Interviewer: The target is a bacterial HicB-like antitoxin domain-containing protein.

Target sequence: MYVNYTVQIWKEDSQFVAHAIPLDVMSSGQTPEAARIALDEAVHLFLVTAASMGTLEEILEETGYKLQDGNWVSPDLVAIEKHFVTVGVS

Starting nanobody, numbered sequentially: QVQLQESGGGLVQPGGSLRLSCAASGSLSSDNEMGWYRQTPGNQRELVATITSLGVTKYADSLKGRFTISRENAENTVYLQMNSLKPEDTAIYYCKYLQLEYGRTFSTYWGQGTQVTVSS

Predicted complex (target, then binder):
């Protein structure tokens, strides 16, 4: 069985933060690669812990996963876009 | 903040044994994973073994059977028993501590490393 997820990485002050979507798990590192590795390890710990507590299926279903051929598949990612809006504040 | 204190490294002859220890202290979480990675010059750190606070273990395939990871949760200490040591096991061994901080945000902490040298 596997669980897929999307990874976003951004820079925050003096570190990089990685975010697993839709699981909402986060981790960080001193480089983008370190943050990615740390995130994958954090996701593994999160899911293994949930399985040990008997809550894995509930958590995955609540975040939108569906079980397909023995694997948990996240919702289809359609787009990632950067949008801008101007706010007239003084 | 989490502090990691490694011990147990050193020089040993081929075929010998060593037991590494790593104690975590500071602001610790009950939801964590401890483990050992090793690194030789010019190479990336590689997994040796990990163990979760619930006792779930993972080993590098090539080391299973010679190395055993265990932990004492009351002391937040992880151990690596290394038997039948070979010259290729010579490396710096790093303790890793991964824990849940809050919500679903995790942090990884590394020890300073302890040298293991297998040589006659």
């Amino acid at each position: 069985m596997y669980v897929n997820y999307t990874v976003q990485i951004w820079k925050e002050d003096s570190q990089f933060v990685a975010h697993a979507i839709p699981l909402d798990v986060m981790s960080s590192g001193q480089t983008p690669e370190a943050a990615r590795i740390a995130l994958d390890e954090a996701v593994h710990l999160f899911l293994v812990t949930a399985a040990s507590m008997g809550t894995l299926e509930e958590i995955l279903e609540e975040t939108g996963y569906k079980l397909q051929d023995g694997n948990w598949v996240s919702p289809d990612l359609v787009a990632i876009e950067k949008h801008f809006v101007t706010v007239g504040v003084s | 903040q989490v502090q990691l204190q490694e011990s147990g490294g050193g020089l040993v002859q081929p075929g010998g044994s060593l037991r590494l220890s790593c104690a975590a202290s500071g602001s610790l979480s009950s939801d964590n994973e401890m483990g050992w990675y090793r690194q030789t010059p010019g190479n990336q750190r590689e997994l040796v073994a990990t163990i979760t606070s619930l006792g779930v273990t993972k080993y590098a395939d090539s080391l299973k059977g010679r190395f055993t990871i265990s932990r004492e949760n009351a002391e937040n200490t992880v151990y690596l028993q290394m038997n039948s040591l070979k010259p290729e096991d010579t490396a710096i061994y790093y303790c890793k501590y991964l824990q849940l901080e809050y919500g679903r945000t995790f942090s990884t902490y590394w020890g300073q490393g302890t040298q293991v040298t297998v040589s006659s």

Designer: Every structure and binding effect here is computed, not measured.

Interviewer: The binder's F106, in CDR3, rests against target V25, A42, L45 and F46, and its backbone hydrogen-bonds to M26 and S27. Is complex formation favoured or disfavoured by F106N?

Designer: Strongly disfavoured, the prediction says. No reliable binding mode emerges. Small, polar asparagine probably cannot fill that hydrophobic patch.

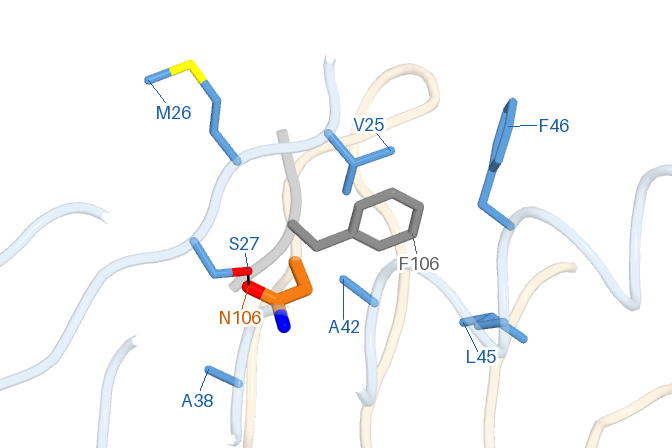
F106N beside target V25, A42, L45 and F46, with the old side chain gray, the new orange and the target blue. Throughout, dashed lines are the polar contacts of just the one model drawn; the discussion ignores those that don't recur across predictions.

Interviewer: Binder D31 in CDR1 grazes target L45 and T49, V56 in CDR2 meets V48, and L98 in CDR3 lies on E41, A42 and L45. Does binding get worse or better with D31Q+V56L+L98Y?

Designer: Much worse, by prediction. The complex becomes uncertain. Tyrosine may crowd the target's helix, but no replacement is isolated.

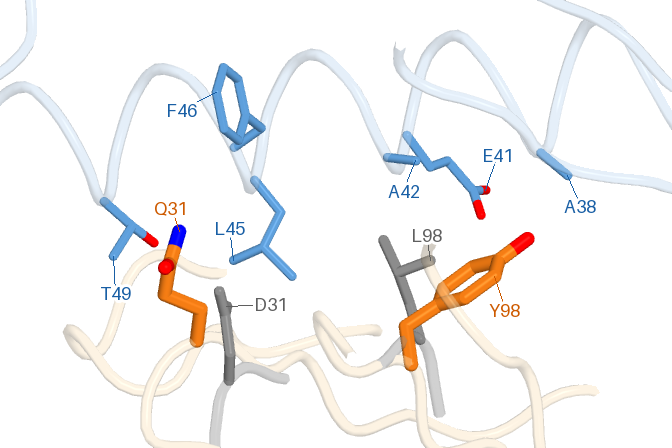
L98Y and D31Q near target E41, A42, L45 and T49.

Interviewer: Binder E33 touches target L45, T105 touches M26, and F106 covers the hydrophobic patch. True or false: E33N+T105V+F106W strengthens binding.

Designer: False; predicted binding is far weaker, with no dependable placement. Tryptophan could be too bulky, though either companion might be responsible.

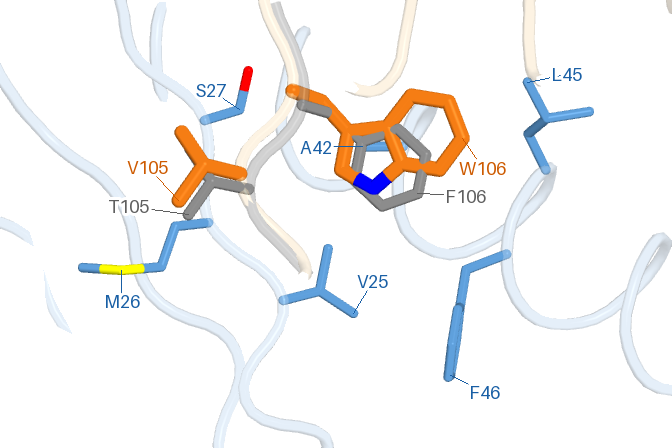
F106W and T105V near target V25, M26, L45 and F46.

Interviewer: Is F106Y, at that same patch, worse at binding than the baseline, our best design so far?

Designer: No, it's predicted to be better, and becomes the baseline. Tyrosine keeps the ring, the packing and the backbone bonds. These unchanged contacts don't explain the gain.

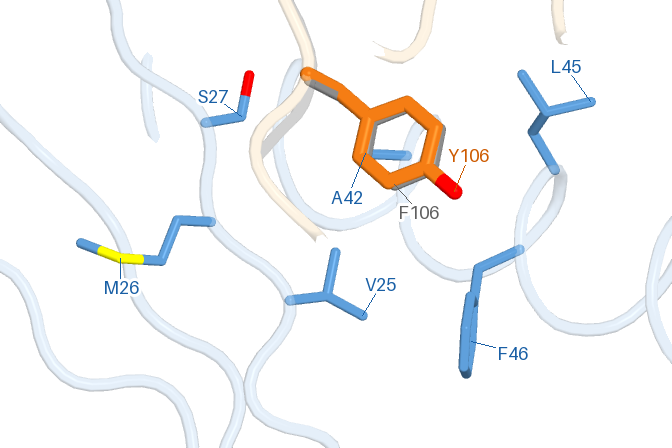
F106Y among target V25, A42, L45 and F46.

Interviewer: Binder D31 only brushes target L45 and T49. Could D31I cost the binder some grip?

Designer: No, the modelled grip stays about the same, so the baseline stands. Isoleucine settles against target T49, apparently too peripheral a contact to matter alone.

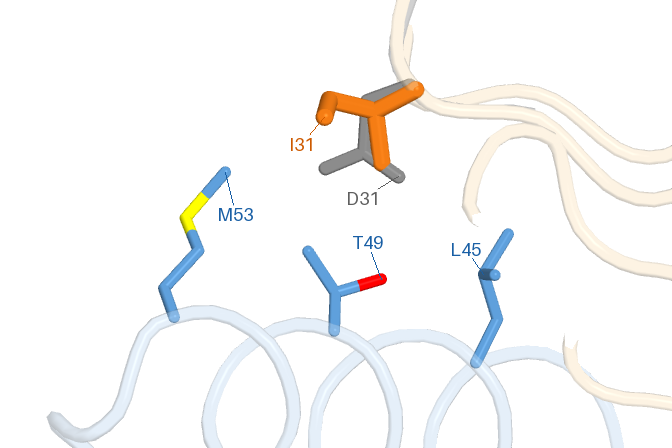
D31I near target L45 and T49.

Interviewer: Binder N32 skims target L45, L54 in CDR2 leans on T49, and Y106 occupies the patch. What verdict would you give N32F+L54N+Y106L?

Designer: Very unfavourable; predicted binding drops, and no convincing complex forms. Losing the ring at 106 is a plausible cause, entangled with the other replacements.

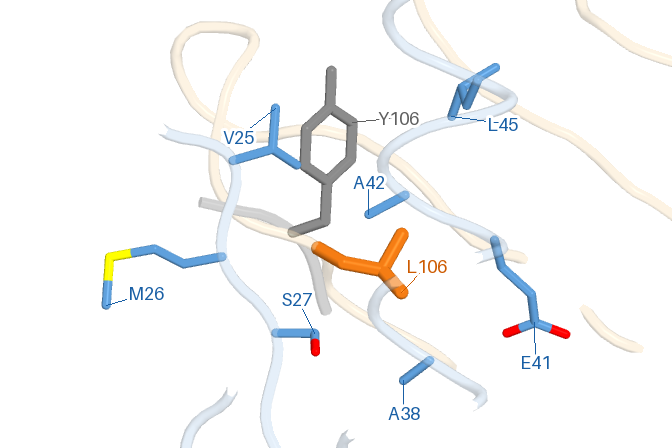
Y106L near target V25, A42 and L45.

Interviewer: Binder D31 is at the rim by target T49, Y106 is on the patch, and T108 just reaches A38. Is complex formation favoured by D31L+Y106F+T108P?

Designer: Disfavoured, in the model. Leucine packs against target L45 and T49, proline against S28 and A38, and phenylalanine keeps tyrosine's contacts. Undoing F106Y may outweigh the added packing.

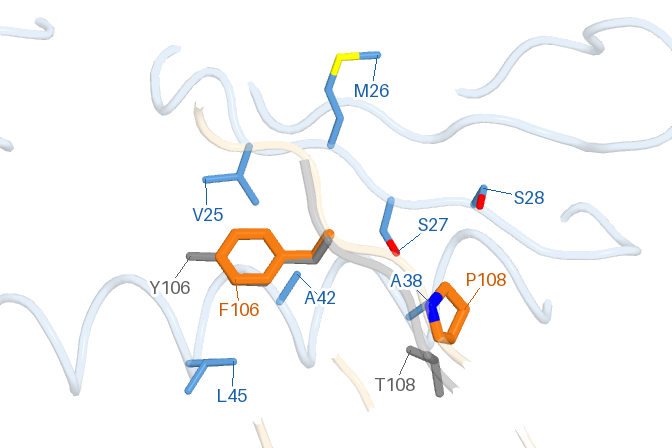
Y106F and T108P near target V25, S28, A38 and L45.

Interviewer: Binder D31, T105 and T108 lightly touch target L45 and T49, M26, and A38, respectively. Is binding worse or better with D31L+T105V+T108P?

Designer: Far worse, as computed, with no trustworthy pose. The other two replacements allowed one in the previous step, so T105V is suspect, although residue 106 also differs.

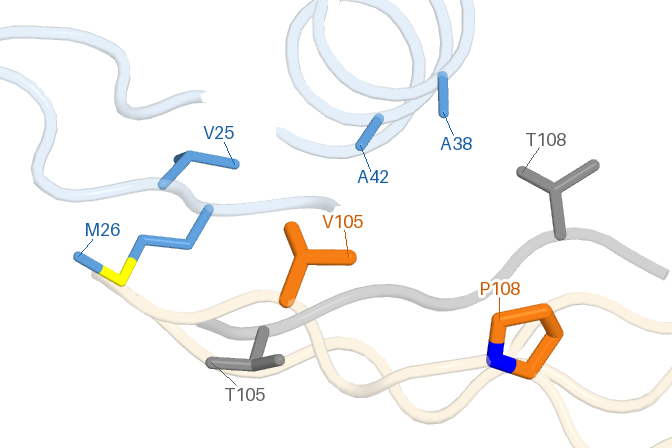
T105V and T108P near target V25, M26 and A38.

Interviewer: Binder D31 and N32 graze target L45, while Y106 packs against it. True or false: D31R+N32R+Y106R strengthens binding.

Designer: False; binding is expected to weaken sharply. The binder finds no clear position, perhaps because these charges suit the nonpolar surface poorly.

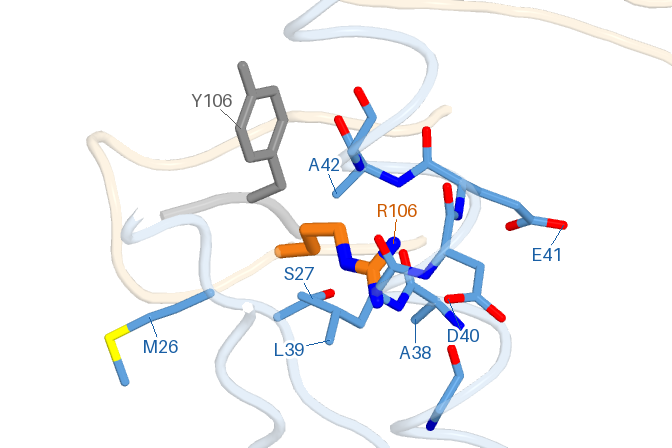
Y106R, overlaid on the earlier design's pose, near target M26, E41 and A42.

Interviewer: Is D31G, at the edge by target L45 and T49, worse than the baseline?

Designer: Yes, it's predicted to be worse. Only a faint touch on target L45 remains. Glycine may also make CDR1 too flexible.

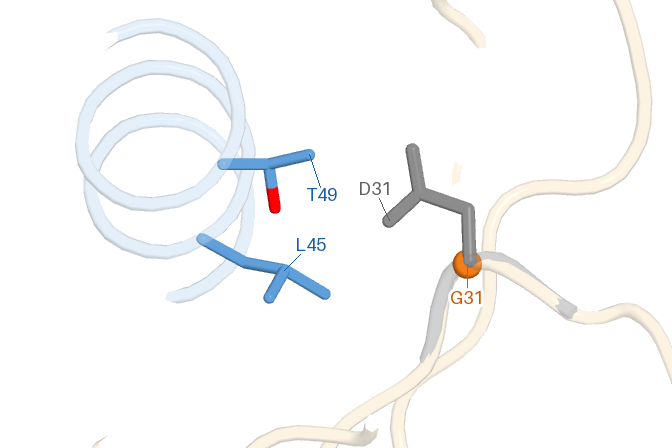
D31G beside target L45 and T49.

Interviewer: Binder T52 sits on target L45, L54 on T49, and Y106 on the patch. Could T52I+L54W+Y106F cost some grip?

Designer: Yes, the predicted grip loosens. Isoleucine and phenylalanine keep the old contacts, and tryptophan spans target V48, T49 and S52, but binder V56 loses V48. That shift or the reversal at 106 could be responsible.

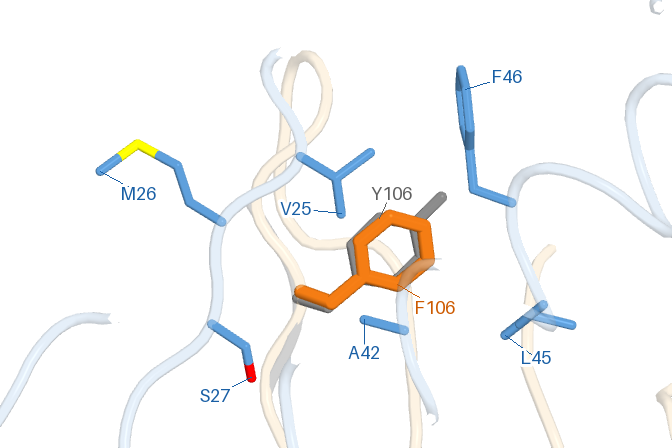
Y106F among target V25, A42, L45 and F46.

Interviewer: Binder R104 hydrogen-bonds to target L23's backbone, lies along D24, V25 and F46, and pairs backbones with M26. Your verdict on R104T?

Designer: Unfavourable; computed binding goes down. Threonine keeps target M26 and V25 and bonds to D24's backbone, but loses L23 and F46. Arginine's reach seems to matter.

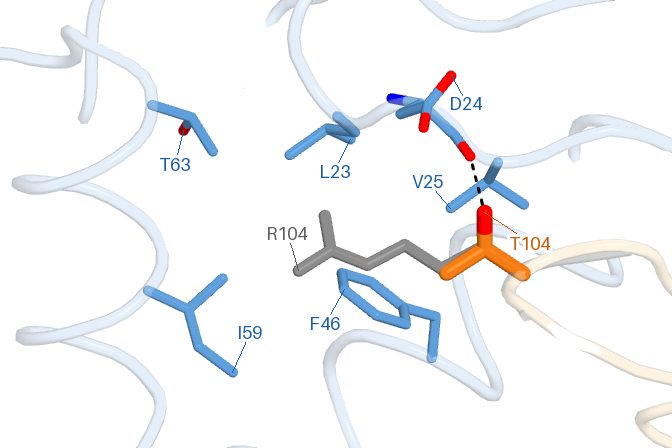
R104T near target L23, D24, V25 and F46.

Interviewer: Binder D31 brushes target L45 and T49, E33 rests on L45, and Y106 fills the patch. Is complex formation favoured by D31I+E33L+Y106F?

Designer: Favoured, by prediction, and this becomes the baseline. I31 packs against target L45 and T49, L33 against E41, and F106 keeps the ring's contacts. Binder L54 takes over target V48 from V56, while L98 trades L45 for A38. Removing acidic side chains, especially near target E41, may help, but E33L is never tried alone.

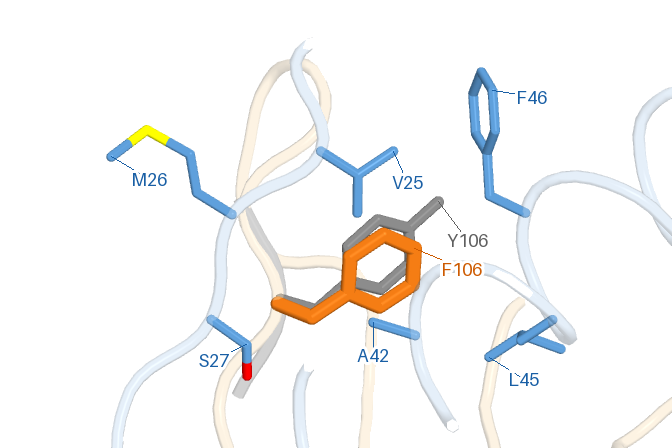
Y106F beside target V25, M26, L45 and F46.

Interviewer: Binder L54 now covers target V48, T49 and S52, R104 runs along L23 to M26, and T108 skims S27, S28 and A38. Worse or better with L54D+R104I+T108I?

Designer: Much worse, the model suggests, with no settled arrangement. A charge beside target V48 and the loss of arginine's reach could both hurt.

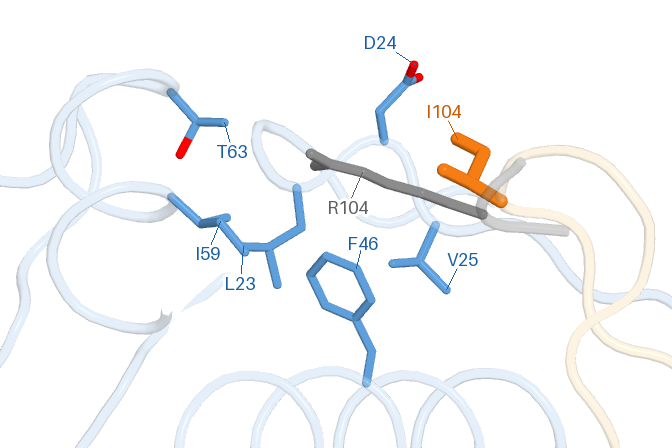
R104I near target L23, D24, V25 and F46.

Interviewer: Binder R104 and F106 both touch target F46, and T108 skims S28. True or false: R104S+F106Y+T108E strengthens binding.

Designer: False; modelled binding is far weaker. Serine bonds to the backbones of target D24 and M26 but loses the packing, and neither it nor tyrosine reaches F46. Glutamate only grazes the target. Binder V56 regains target V48, and L98 loses A38. Uncovering target F46 may be the main cost.

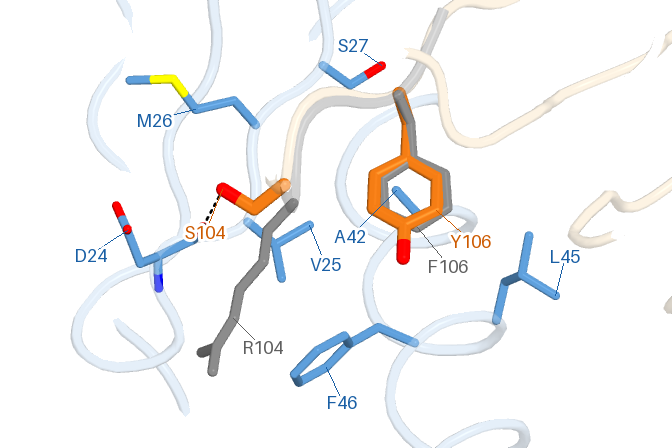
F106Y and R104S near target D24, V25, M26 and F46.

Interviewer: Binder N32 brushes target L45, R104 lines the strand from D24, and T105 brushes M26. Is N32M+R104S+T105R worse than the baseline?

Designer: Yes, far worse in the prediction, and no credible complex appears. An arginine next door apparently doesn't compensate for losing R104, though the effects can't be separated.

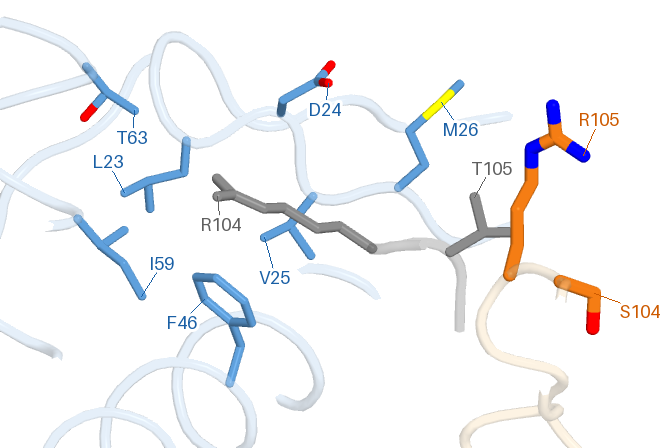
R104S and T105R, overlaid on the earlier design's pose, near target D24, M26 and F46.

Interviewer: Binder N32 and T50 lightly touch target L45 and E41, respectively, and L54 covers V48, T49 and S52. Could N32Y+T50I+L54F cost some grip?

Designer: Yes, the predicted grip loosens greatly. Tyrosine still only grazes target L45, isoleucine makes no lasting contact, and phenylalanine keeps T49 and S52 but loses V48. These small changes don't explain so large a drop.

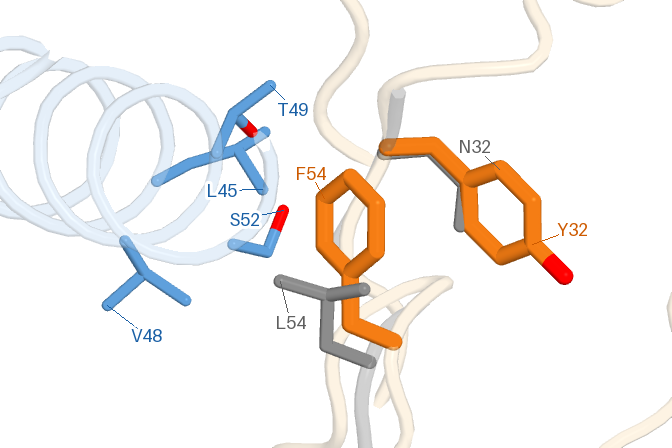
L54F and N32Y near target L45, V48, T49 and S52.

Interviewer: Which design comes out best overall?

Designer: The starting nanobody with D31I+E33L, position 106 having returned to phenylalanine. It is predicted to bind far better than the start, with moderate confidence in the interface.

Final sequence: QVQLQESGGGLVQPGGSLRLSCAASGSLSSINLMGWYRQTPGNQRELVATITSLGVTKYADSLKGRFTISRENAENTVYLQMNSLKPEDTAIYYCKYLQLEYGRTFSTYWGQGTQVTVSS

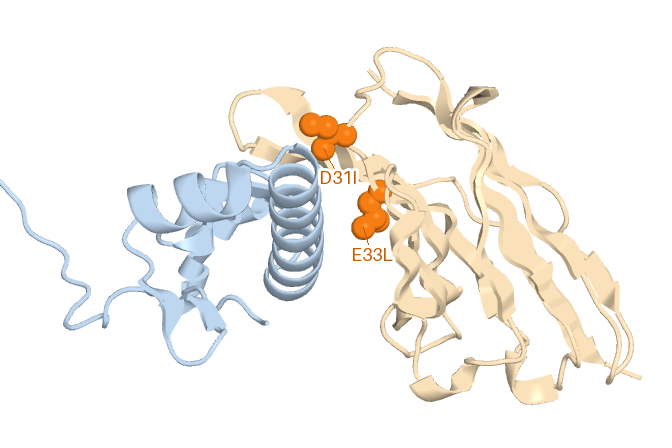
The final complex, target pale blue and binder pale orange, with side chains that differ from the start as orange spheres.

Interviewer: What does this target want from a binder?

Designer: The predictions favour a CDR3 that pairs its backbone with target M26, through binder positions 104 and 106. They favour phenylalanine or tyrosine at 106, over target V25, A42, L45 and F46, and a long arginine at 104, reaching L23 and F46.

Along the target's helix, the best model has nonpolar side chains at binder positions 31, 33, 54 and 98. Target E41 takes a hydrogen bond from binder Y37 and a salt bridge from K96, though neither is varied here.

The predictions argue against asparagine at 106, a short side chain at 104 and glycine at 31. Other residues at 106, replacements at 32 or 105, and larger rings at 54 or 98 also fare poorly, but only in combinations, so those warnings are less certain.